# What a nanobody needs to hold the Ner protein: a walk through one design run

The target is Ner, a small DNA-binding protein from bacteria, and the binder is a nanobody, a single antibody domain that grips mainly through three loops called CDRs. No laboratory measurements stand behind what follows: the structures and the effects on binding are all computational predictions.

Target sequence, Ner: MNGNEVINHVDWHRIDIVAAIHKAGFTMRELSTAAGLAPDTLKNALHRHYPKGERIIADVLGTMPEHIWPSRYSYKRRM

Starting nanobody: EVQLVESGGGVVQPGGSLRLSCVASRINFSISVMAWYRQTPGNQRDWLATINRLGDTKYADSVKGRFTVSRDNAKNTVYLQMNSLRPEDTALYYCRDALLQYWGQGTLVTVSS

Predicted complex (target, then binder):
Amino acid sequence: MNGNEVINHVDWHRIDIVAAIHKAGFTMRELSTAAGLAPDTLKNALHRHYPKGERIIADVLGTMPEHIWPSRYSYKRRM
Amino acid sequence: EVQLVESGGGVVQPGGSLRLSCVASRINFSISVMAWYRQTPGNQRDWLATINRLGDTKYADSVKGRFTVSRDNAKNTVYLQMNSLRPEDTALYYCRDALLQYWGQGTLVTVSS
Repeated sequence: MNGNEVINHVDWHRIDIVAAIHKAGFTMRELSTAAGLAPDTLKNALHRHYPKGERIIADVLGTMPEHIWPSRYSYKRRM
Repeated sequence: EVQLVESGGGVVQPGGSLRLSCVASRINFSISVMAWYRQTPGNQRDWLATINRLGDTKYADSVKGRFTVSRDNAKNTVYLQMNSLRPEDTALYYCRDALLQYWGQGTLVTVSS
């Protein structure tokens, strides 16, 4: 299969984010507690804009929050 | 409590190489996700590379092929090997613990002829 051109203006699906975290060696709850948060806190980033949690997830996955959630950060492009 | 201590910065000519080290203390290093960033005056810190607990690595496009991140869990140390250095690589280089969101103090790299 050829390499793919990525259309990157769509947020990752929640399932894909969780899968990437699992591939990095964590469950969501484990990552939350390892980051010093309550077990159910980090998952809030999957459902709503939560900059601290978004930064933790993006840093763990080796990317930027705006690459995972373009819709939450898209206004930066008009500048 | 948590301490991240970078070292290995210095002055080097264009085309040269440096190896940076970051020694971590008071963290569970075996599960850590470690990253390198750099910052020039007046700018945000730019992400460069990440290494996860499994040894998988990712790189920013600007450094891919020139920089290599690695870890030595026995020494609680993460490394950044920087090759083919350019004047635009001049910056303060920071180690970061992605889980706990801590920064090191930074080590200065100057690339000039």

Residues are numbered sequentially along each chain as shown, not by an antibody numbering scheme.

In the starting model, the nanobody sits over a patch of Ner built from two stretches. One runs from A24 through the loop residues G25 and F26 to the helix residues L31, A34 and A35. The other is the helix carrying R55, I56, D59, V60 and L61, which ends at the loop residue G62.

All three binder CDRs take part. In CDR1, V33 rests against the target's F26 and V60. In CDR2, R53 reaches G25, F26 and E30, while T50 and K58 sit near G62. In CDR3, R96 pairs with D59, A98 touches D59 and V60, L99 lies against F26, L31 and A34, L100 meets A35, and Q101 contacts I56 and D59. Two framework residues, Y37 and W47, add contacts to D59 and G62.

Each trial below changes the current lead, meaning the best design so far. Before reading each outcome, try to guess it from the chemistry.

## Trial 1: K58Y

The first mutation replaces the lysine at position 58, in CDR2, with tyrosine. In the starting design, the K58 side chain hydrogen-bonds to the backbone of the target's L61 and lies against G62.

This change is expected to reduce affinity, so the starting design remains the current lead. The model finds no placement of the variant it can trust, so new contacts for Y58 can't be read. One plausible reason is that tyrosine, though able to hydrogen-bond, lacks lysine's positive charge and long, flexible chain.

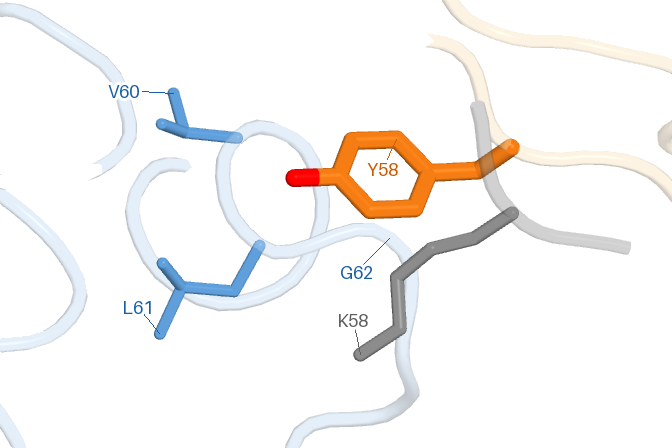
K58Y, with the old side chain in gray, the new one in orange and the target's V60, L61 and G62 in blue. Throughout, dashed lines are the polar contacts of just the one model drawn; the description keeps to bonds found in a majority of the models.

## Trial 2: R53V

Here the arginine at position 53, also in CDR2, becomes valine. R53 is a busy residue: it hydrogen-bonds to the backbone of the target's G25, lies against G25 and F26, and forms a salt bridge with E30.

The mutation is expected to hurt badly, and the starting design stays in the lead. Again the variant has no reliable predicted pose. Valine is short and uncharged, so it can't replace either the hydrogen bond or the salt bridge, which probably explains much of the predicted loss.

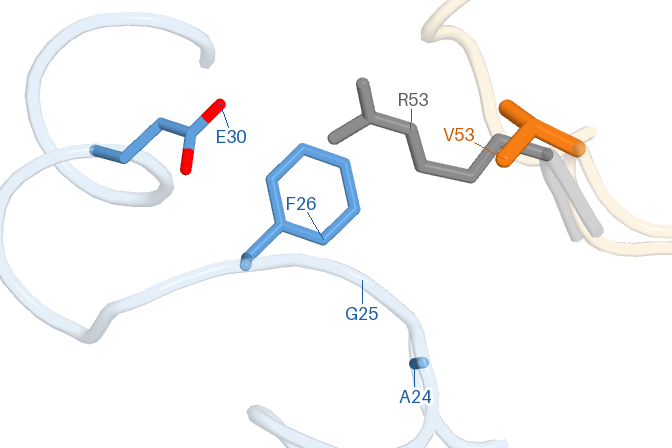
R53V, with the variant laid onto the earlier design's pose, beside the target's A24, G25, F26 and E30.

## Trial 3: T50Y

Position 50 opens CDR2, and its threonine is exchanged for tyrosine. T50 is a small side chain whose only listed contact is with the target's G62.

The result is a predicted gain in affinity, and T50Y becomes the current lead. Y50 now hydrogen-bonds to the backbone of V60 and covers V60, L61 and G62. Nearby, the binder's L54 picks up A24. There are costs too: Y37 loses its hydrogen bond to D59, W47 its contact with G62, and L99 its contact with L31. The larger aromatic side chain likely helps by covering more of the target while also offering a polar group.

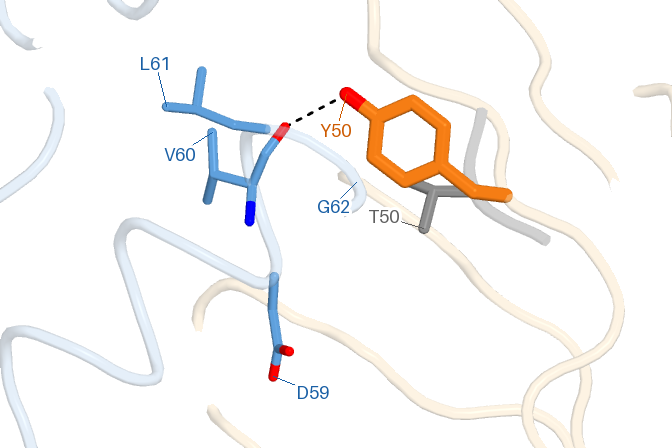
T50Y, shown with the target's D59, V60, L61 and G62.

## Trial 4: N52Y

Two positions along in CDR2, asparagine 52 is replaced by tyrosine. In the current lead, N52 does very little at the interface, making only faint contact with the target's A24.

A large loss of affinity is predicted, and the T50Y design is kept. The variant gives no dependable pose, and the slight role of N52 doesn't explain so big an effect. Tyrosine is much bulkier than asparagine, so crowding is a reasonable guess, but no more than that.

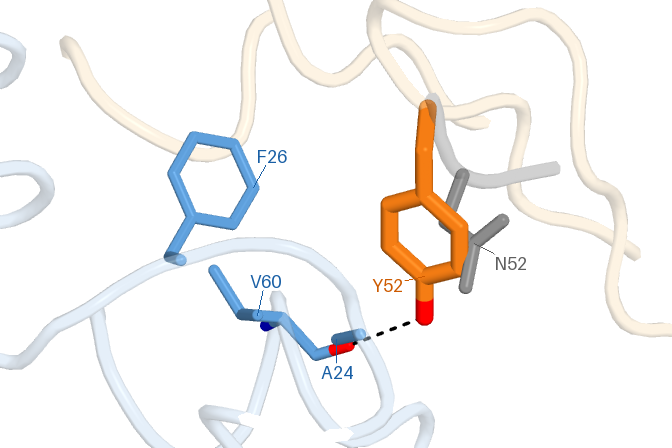
N52Y, shown with the target's A24, F26 and V60.

## Trial 5: R96N

This mutation moves to the start of CDR3, where arginine 96 becomes asparagine. R96 forms a salt bridge with the target's D59, pairing a positive charge with a negative one.

The change is expected to reduce affinity strongly, so the current lead is unchanged. No trustworthy arrangement emerges for N96. Asparagine is polar but neutral, so it can't form a salt bridge with D59, and that lost charge pairing is the likely cause.

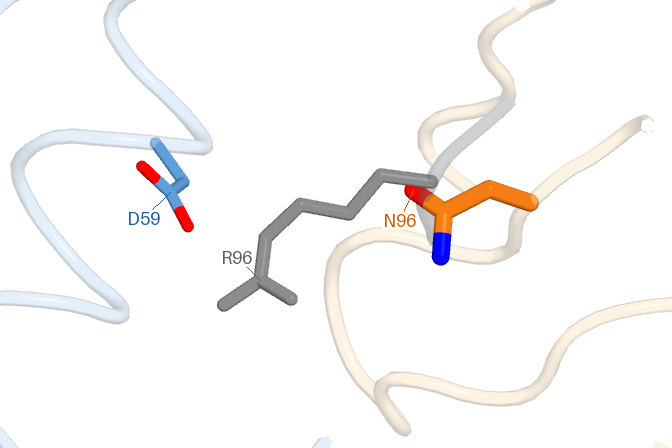
R96N, shown with the target's D59.

## Trial 6: V33Y

In CDR1, valine 33 is swapped for tyrosine. V33 is a modest, oily side chain touching the target's F26 and V60.

Tyrosine here is expected to hurt a great deal, and the current lead stands. The model can't place this variant with any confidence. Since tyrosine is far larger than valine, a shortage of room beside F26 and V60 is the simplest inference.

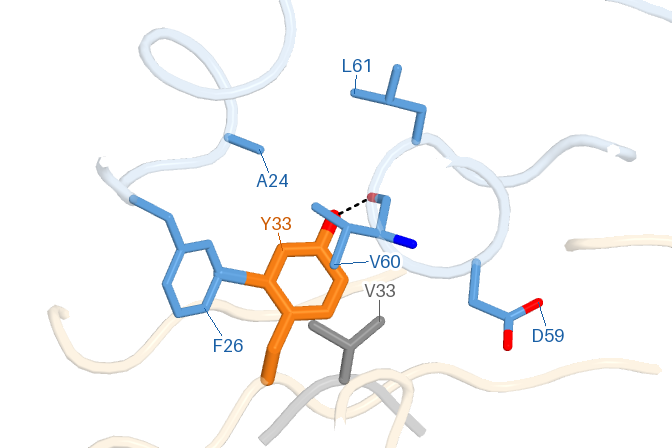
V33Y, shown with the target's A24, F26, D59, V60 and L61.

## Trial 7: Q101A

At the far end of CDR3, glutamine 101 is cut back to alanine. Q101 does two things in the current lead: it lies against the target's I56 and hydrogen-bonds to D59.

This brings a large predicted loss, and the lead doesn't change. The variant's pose is too uncertain to interpret. Alanine's side chain is too small to keep the reach of glutamine and has no polar group for a hydrogen bond, so both old contacts are probably missed.

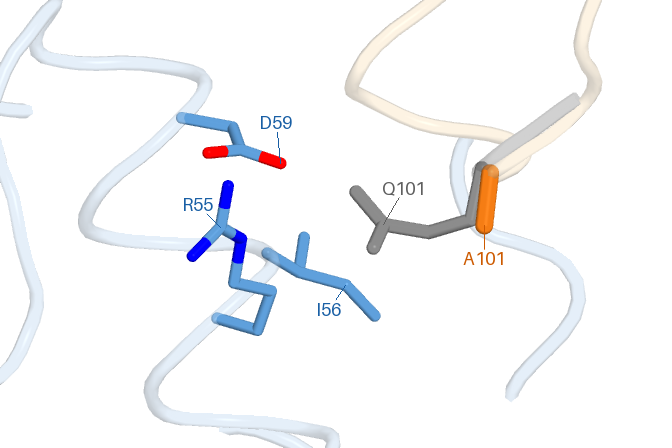
Q101A, with the variant laid onto the earlier design's pose, beside the target's R55, I56 and D59.

## Trial 8: V33H

Position 33 comes up again, this time with histidine in place of valine. The old contacts are the same ones, to the target's F26 and V60.

Histidine is expected to reduce affinity sharply, and V33 is retained. As with tyrosine, no firm pose results. Histidine is both larger and more polar than valine, and size is the feature it shares with the tyrosine tried earlier.

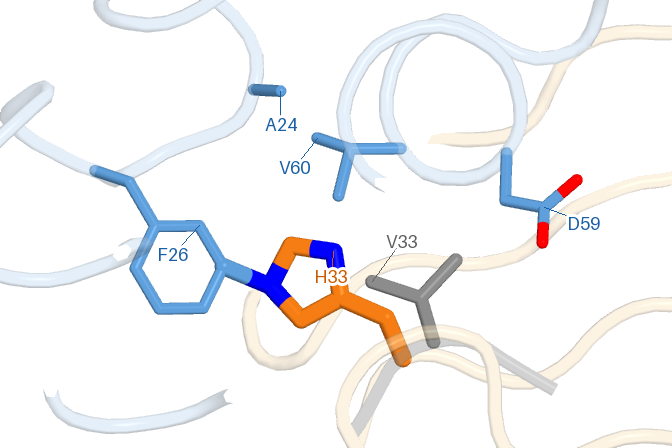
V33H, shown with the target's A24, F26, D59 and V60.

## Trial 9: L99I

Leucine 99, in the middle of CDR3, becomes isoleucine. The two side chains contain the same atoms in a different arrangement. In the current lead, L99 touches only F26 of the target.

The mutation is expected to enhance affinity greatly, and the design carrying both T50Y and L99I becomes the current lead. I99 now meets F26, L31, A34 and A35, a much broader oily surface. Because size and oiliness hardly change, the inference is that isoleucine's branching shape suits this patch better.

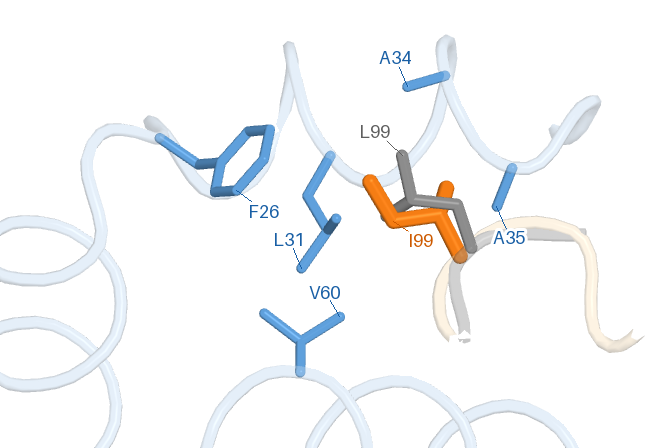
L99I, shown with the target's F26, L31, A34, A35 and V60.

## Trial 10: A98V

Next door in CDR3, alanine 98 is enlarged to valine. A98 sits against the target's D59 and V60.

A large loss is predicted, and A98 stays in the lead design. The variant has no settled pose from which to read contacts. Valine is oily like alanine but bulkier, which suggests that this spot has little space to spare.

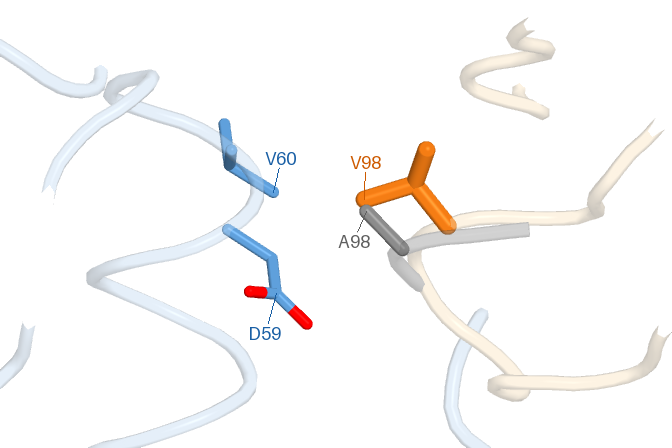
A98V, shown with the target's D59 and V60.

## Trial 11: V33I

At position 33, valine now gives way to isoleucine, which is larger by a single carbon. V33 still rests on the target's F26 and V60.

Even this small step is expected to hurt affinity severely, so the current lead is untouched. The predicted pose is again unreliable. Tyrosine, histidine and isoleucine differ in polarity, yet all are larger than valine, which fits the idea of a tight site.

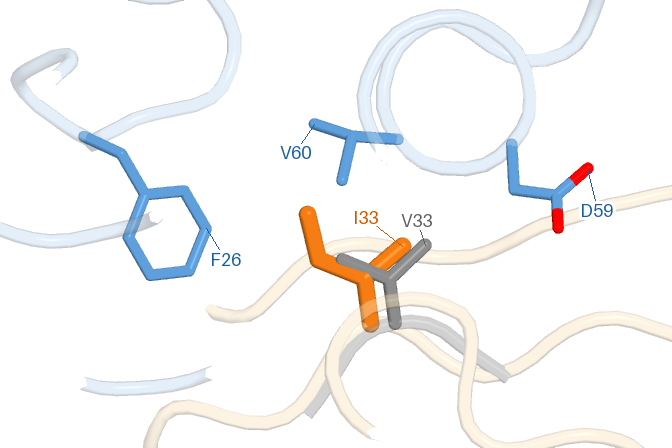
V33I, shown with the target's F26, D59 and V60.

## Trial 12: L54F and K58F

Two CDR2 mutations arrive together: leucine 54 and lysine 58 both become phenylalanine. L54 touches the target's A24, while K58 hydrogen-bonds to the backbone of L61 and lies against G62.

The pair is expected to reduce affinity by a wide margin, and neither mutation is carried forward. F54 shifts to G25, and F58 holds no lasting contact with the target. Phenylalanine can't form lysine's side-chain hydrogen bond, a likely part of the problem, but this trial can't divide the blame between the two changes.

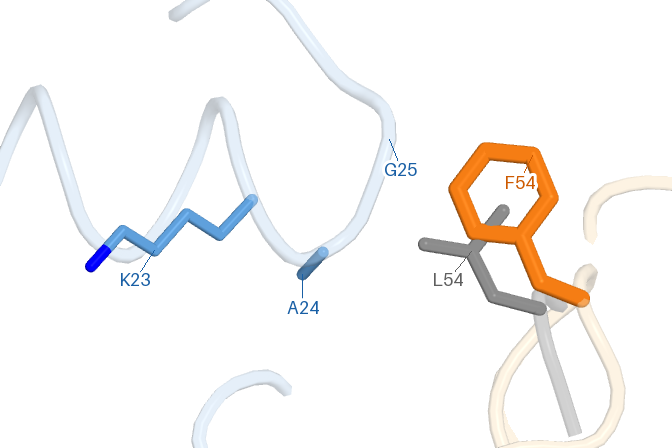
L54F, one of the two mutations, shown with the target's K23, A24 and G25.

## Trial 13: R53V

The valine swap at position 53 is repeated on the newer lead. R53 still hydrogen-bonds to the backbone of the target's G25, contacts G25 and F26, and pairs with E30.

The predicted loss is large here as well, and R53 remains. This time contacts can be read: V53 keeps only F26, and the binder's K58 loses its touch on G62. A short, oily side chain can meet F26 but can't supply the polar contacts, which is probably why it falls short.

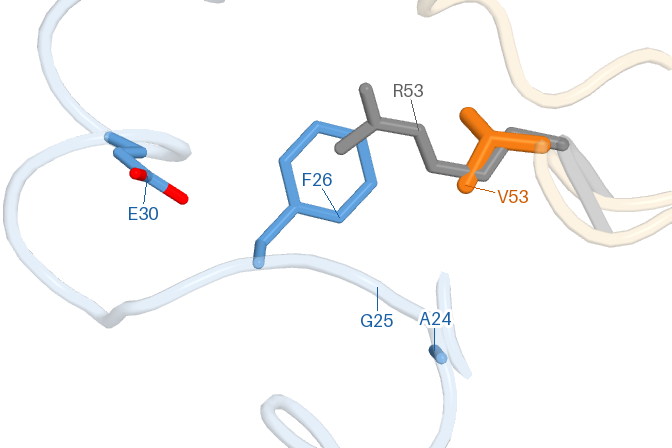
R53V on the newer lead, shown with the target's A24, G25, F26 and E30.

## Trial 14: K58L

Lysine 58 is replaced by leucine, alone this time. The contacts at stake are the hydrogen bond to the backbone of the target's L61 and the contact with G62.

Leucine is expected to hurt, and the current lead keeps its lysine. L58 makes only weak contact with L61 and G62. Like tyrosine and phenylalanine, leucine lacks lysine's charge and flexible reach, and it can't hydrogen-bond through its side chain.

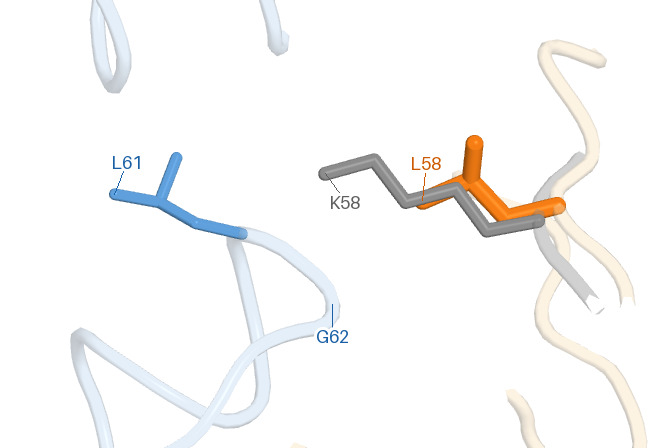
K58L, shown with the target's L61 and G62.

## Trial 15: R53W

Arginine 53 is exchanged for tryptophan, a large aromatic residue. As before, R53 engages G25, F26 and E30 of the target.

This is another large predicted loss, and the lead stays as it is. W53 yields no pose worth interpreting. Tryptophan has bulk and an aromatic face that might have suited F26, but it has no positive charge, a lack it shares with valine.

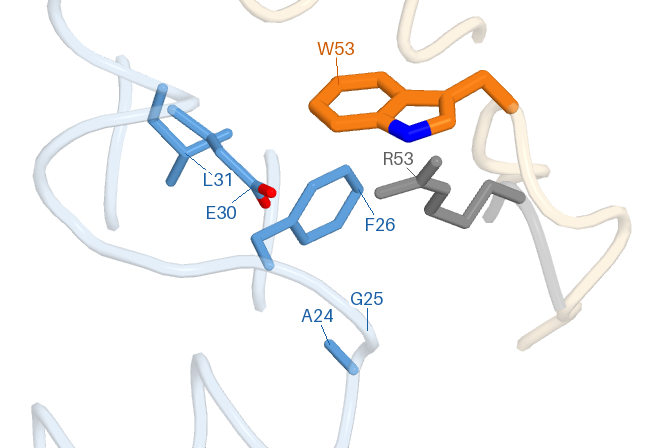
R53W, shown with the target's A24, G25, F26, E30 and L31.

## Trial 16: R53K and R96K

Two arginines become lysines at once, one in CDR2 and one in CDR3. R53 makes its hydrogen bond to the backbone of the target's G25, its contacts with G25 and F26, and its salt bridge with E30. R96 forms its salt bridge with D59.

Together these mutations are expected to help, and both join the current lead. K53 keeps the hydrogen bond and the contacts with G25 and F26 but gives up E30, while K96 keeps its salt bridge with D59. Preserving the positive charge likely lets both positions go on working. The contacts don't show why the pair should be better than the arginines, or which mutation matters more.

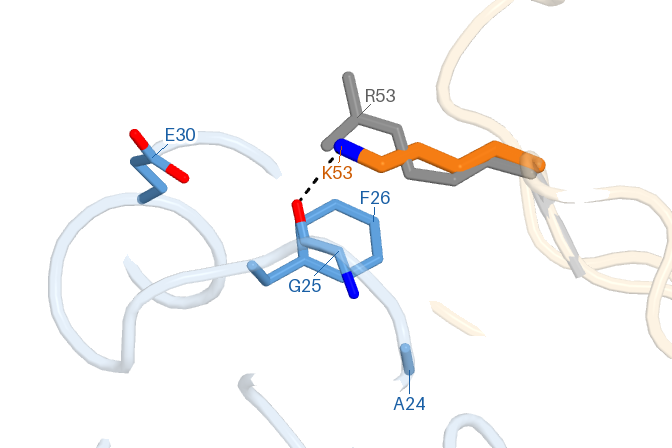
R53K, one of the two mutations, shown with the target's A24, G25, F26 and E30.

## Trial 17: K53L

The new lysine at position 53 is now changed to leucine. K53 hydrogen-bonds to the backbone of the target's G25 and lies against G25 and F26.

The outcome is a predicted loss, and K53 is kept. L53 touches only F26. Leucine has a fair length but no charge or polar group, so the missing hydrogen bond to G25 is the probable reason.

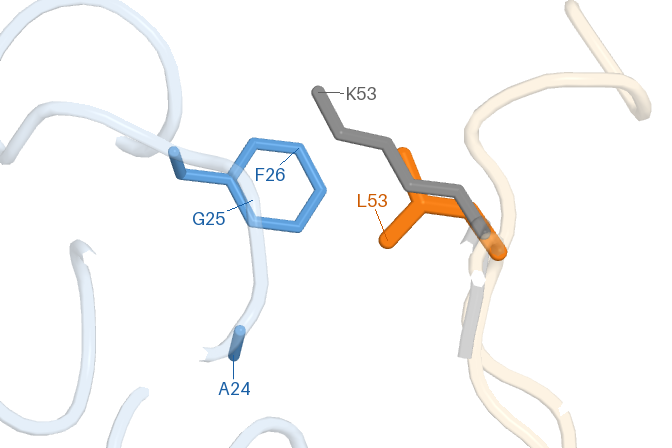
K53L, shown with the target's A24, G25 and F26.

## Trial 18: I99Q

In CDR3, isoleucine 99 becomes glutamine. I99 is in contact with four target residues: F26, L31, A34 and A35.

Glutamine is expected to reduce affinity, leaving the lead in place. Q99 retains only A34. A polar side chain is a poor match for such an oily surface, which fits the lost contacts.

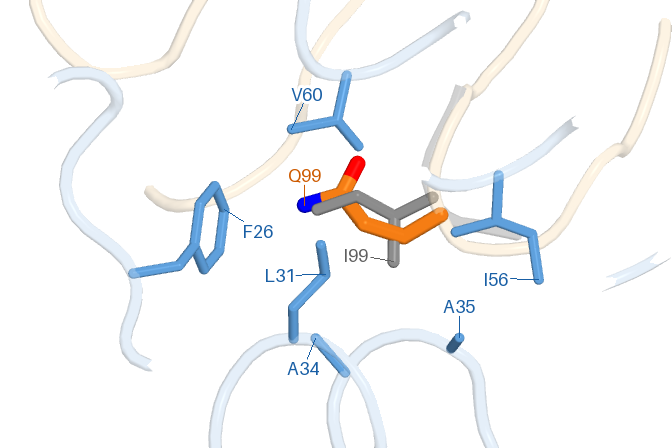
I99Q, shown with the target's F26, L31, A34, A35, I56 and V60.

## Trial 19: Y50K and L54I

Two CDR2 mutations are made together: tyrosine 50 becomes lysine and leucine 54 becomes isoleucine. Y50 hydrogen-bonds to the backbone of the target's V60 and covers V60, L61 and G62. L54 touches A24.

The combination is expected to hurt, and neither mutation is adopted. K50 still lies against V60, L61 and G62 but loses the hydrogen bond, and I54 only grazes K23. Elsewhere, the binder's K58 gains a hydrogen bond to the backbone of G62, evidently not enough to compensate. Losing the aromatic ring may matter, though the two changes can't be separated.

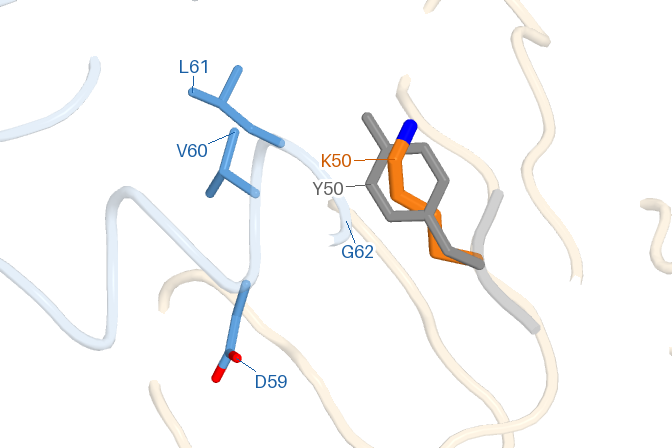
Y50K, one of the two mutations, shown with the target's D59, V60, L61 and G62.

## The final design

The best design overall is the lead that emerged from trial 16. It differs from the start by T50Y, R53K, R96K and L99I, and its predicted affinity is far better.

Final nanobody: EVQLVESGGGVVQPGGSLRLSCVASRINFSISVMAWYRQTPGNQRDWLAYINKLGDTKYADSVKGRFTVSRDNAKNTVYLQMNSLRPEDTALYYCKDAILQYWGQGTLVTVSS

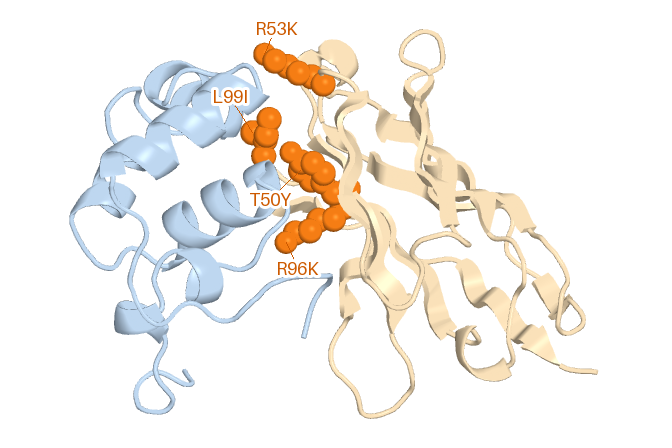
The whole final complex, with the target in pale blue, the binder in pale orange and the side chains that differ from the start as orange spheres.

## What this target wants from a binder

The predictions favor a binder that matches oily surface with oily side chains and places polar or charged groups at a few definite points. The clearest oily site is position 99, which faces F26, L31, A34 and A35. Isoleucine is preferred there over leucine, and polar glutamine is disfavored.

Around it, the predictions favor small residues. Position 33, against F26 and V60, does best with valine, as all three larger replacements are expected to cost a great deal. Position 98, against D59 and V60, favors alanine over valine.

Positive charge matters at two places. Position 96 needs a partner for D59: arginine and lysine both form the salt bridge, while neutral asparagine is predicted to fail. Position 53 favors a long, positively charged side chain that can hydrogen-bond to the backbone of G25. Valine, leucine and tryptophan all fall short, while the contact with E30 appears dispensable. Lysine looks good at both positions, but the two were changed together, so its advantage over arginine can't be assigned to either.

Position 58 also favors lysine, which reaches the backbone of L61. Tyrosine and leucine are each predicted to be worse, and phenylalanine did poorly alongside a second change. Position 101 favors glutamine over alanine, for its contact with I56 and its hydrogen bond to D59.

At position 50, tyrosine is favored over threonine for its cover of V60, L61 and G62. Lysine looks weaker, though it was tried only with L54I. Leucine 54 is best left alone for now, since its replacements were never tested singly. The last caution concerns position 52: a residue with little contact isn't necessarily free to change, and a bulky tyrosine there is predicted to be costly.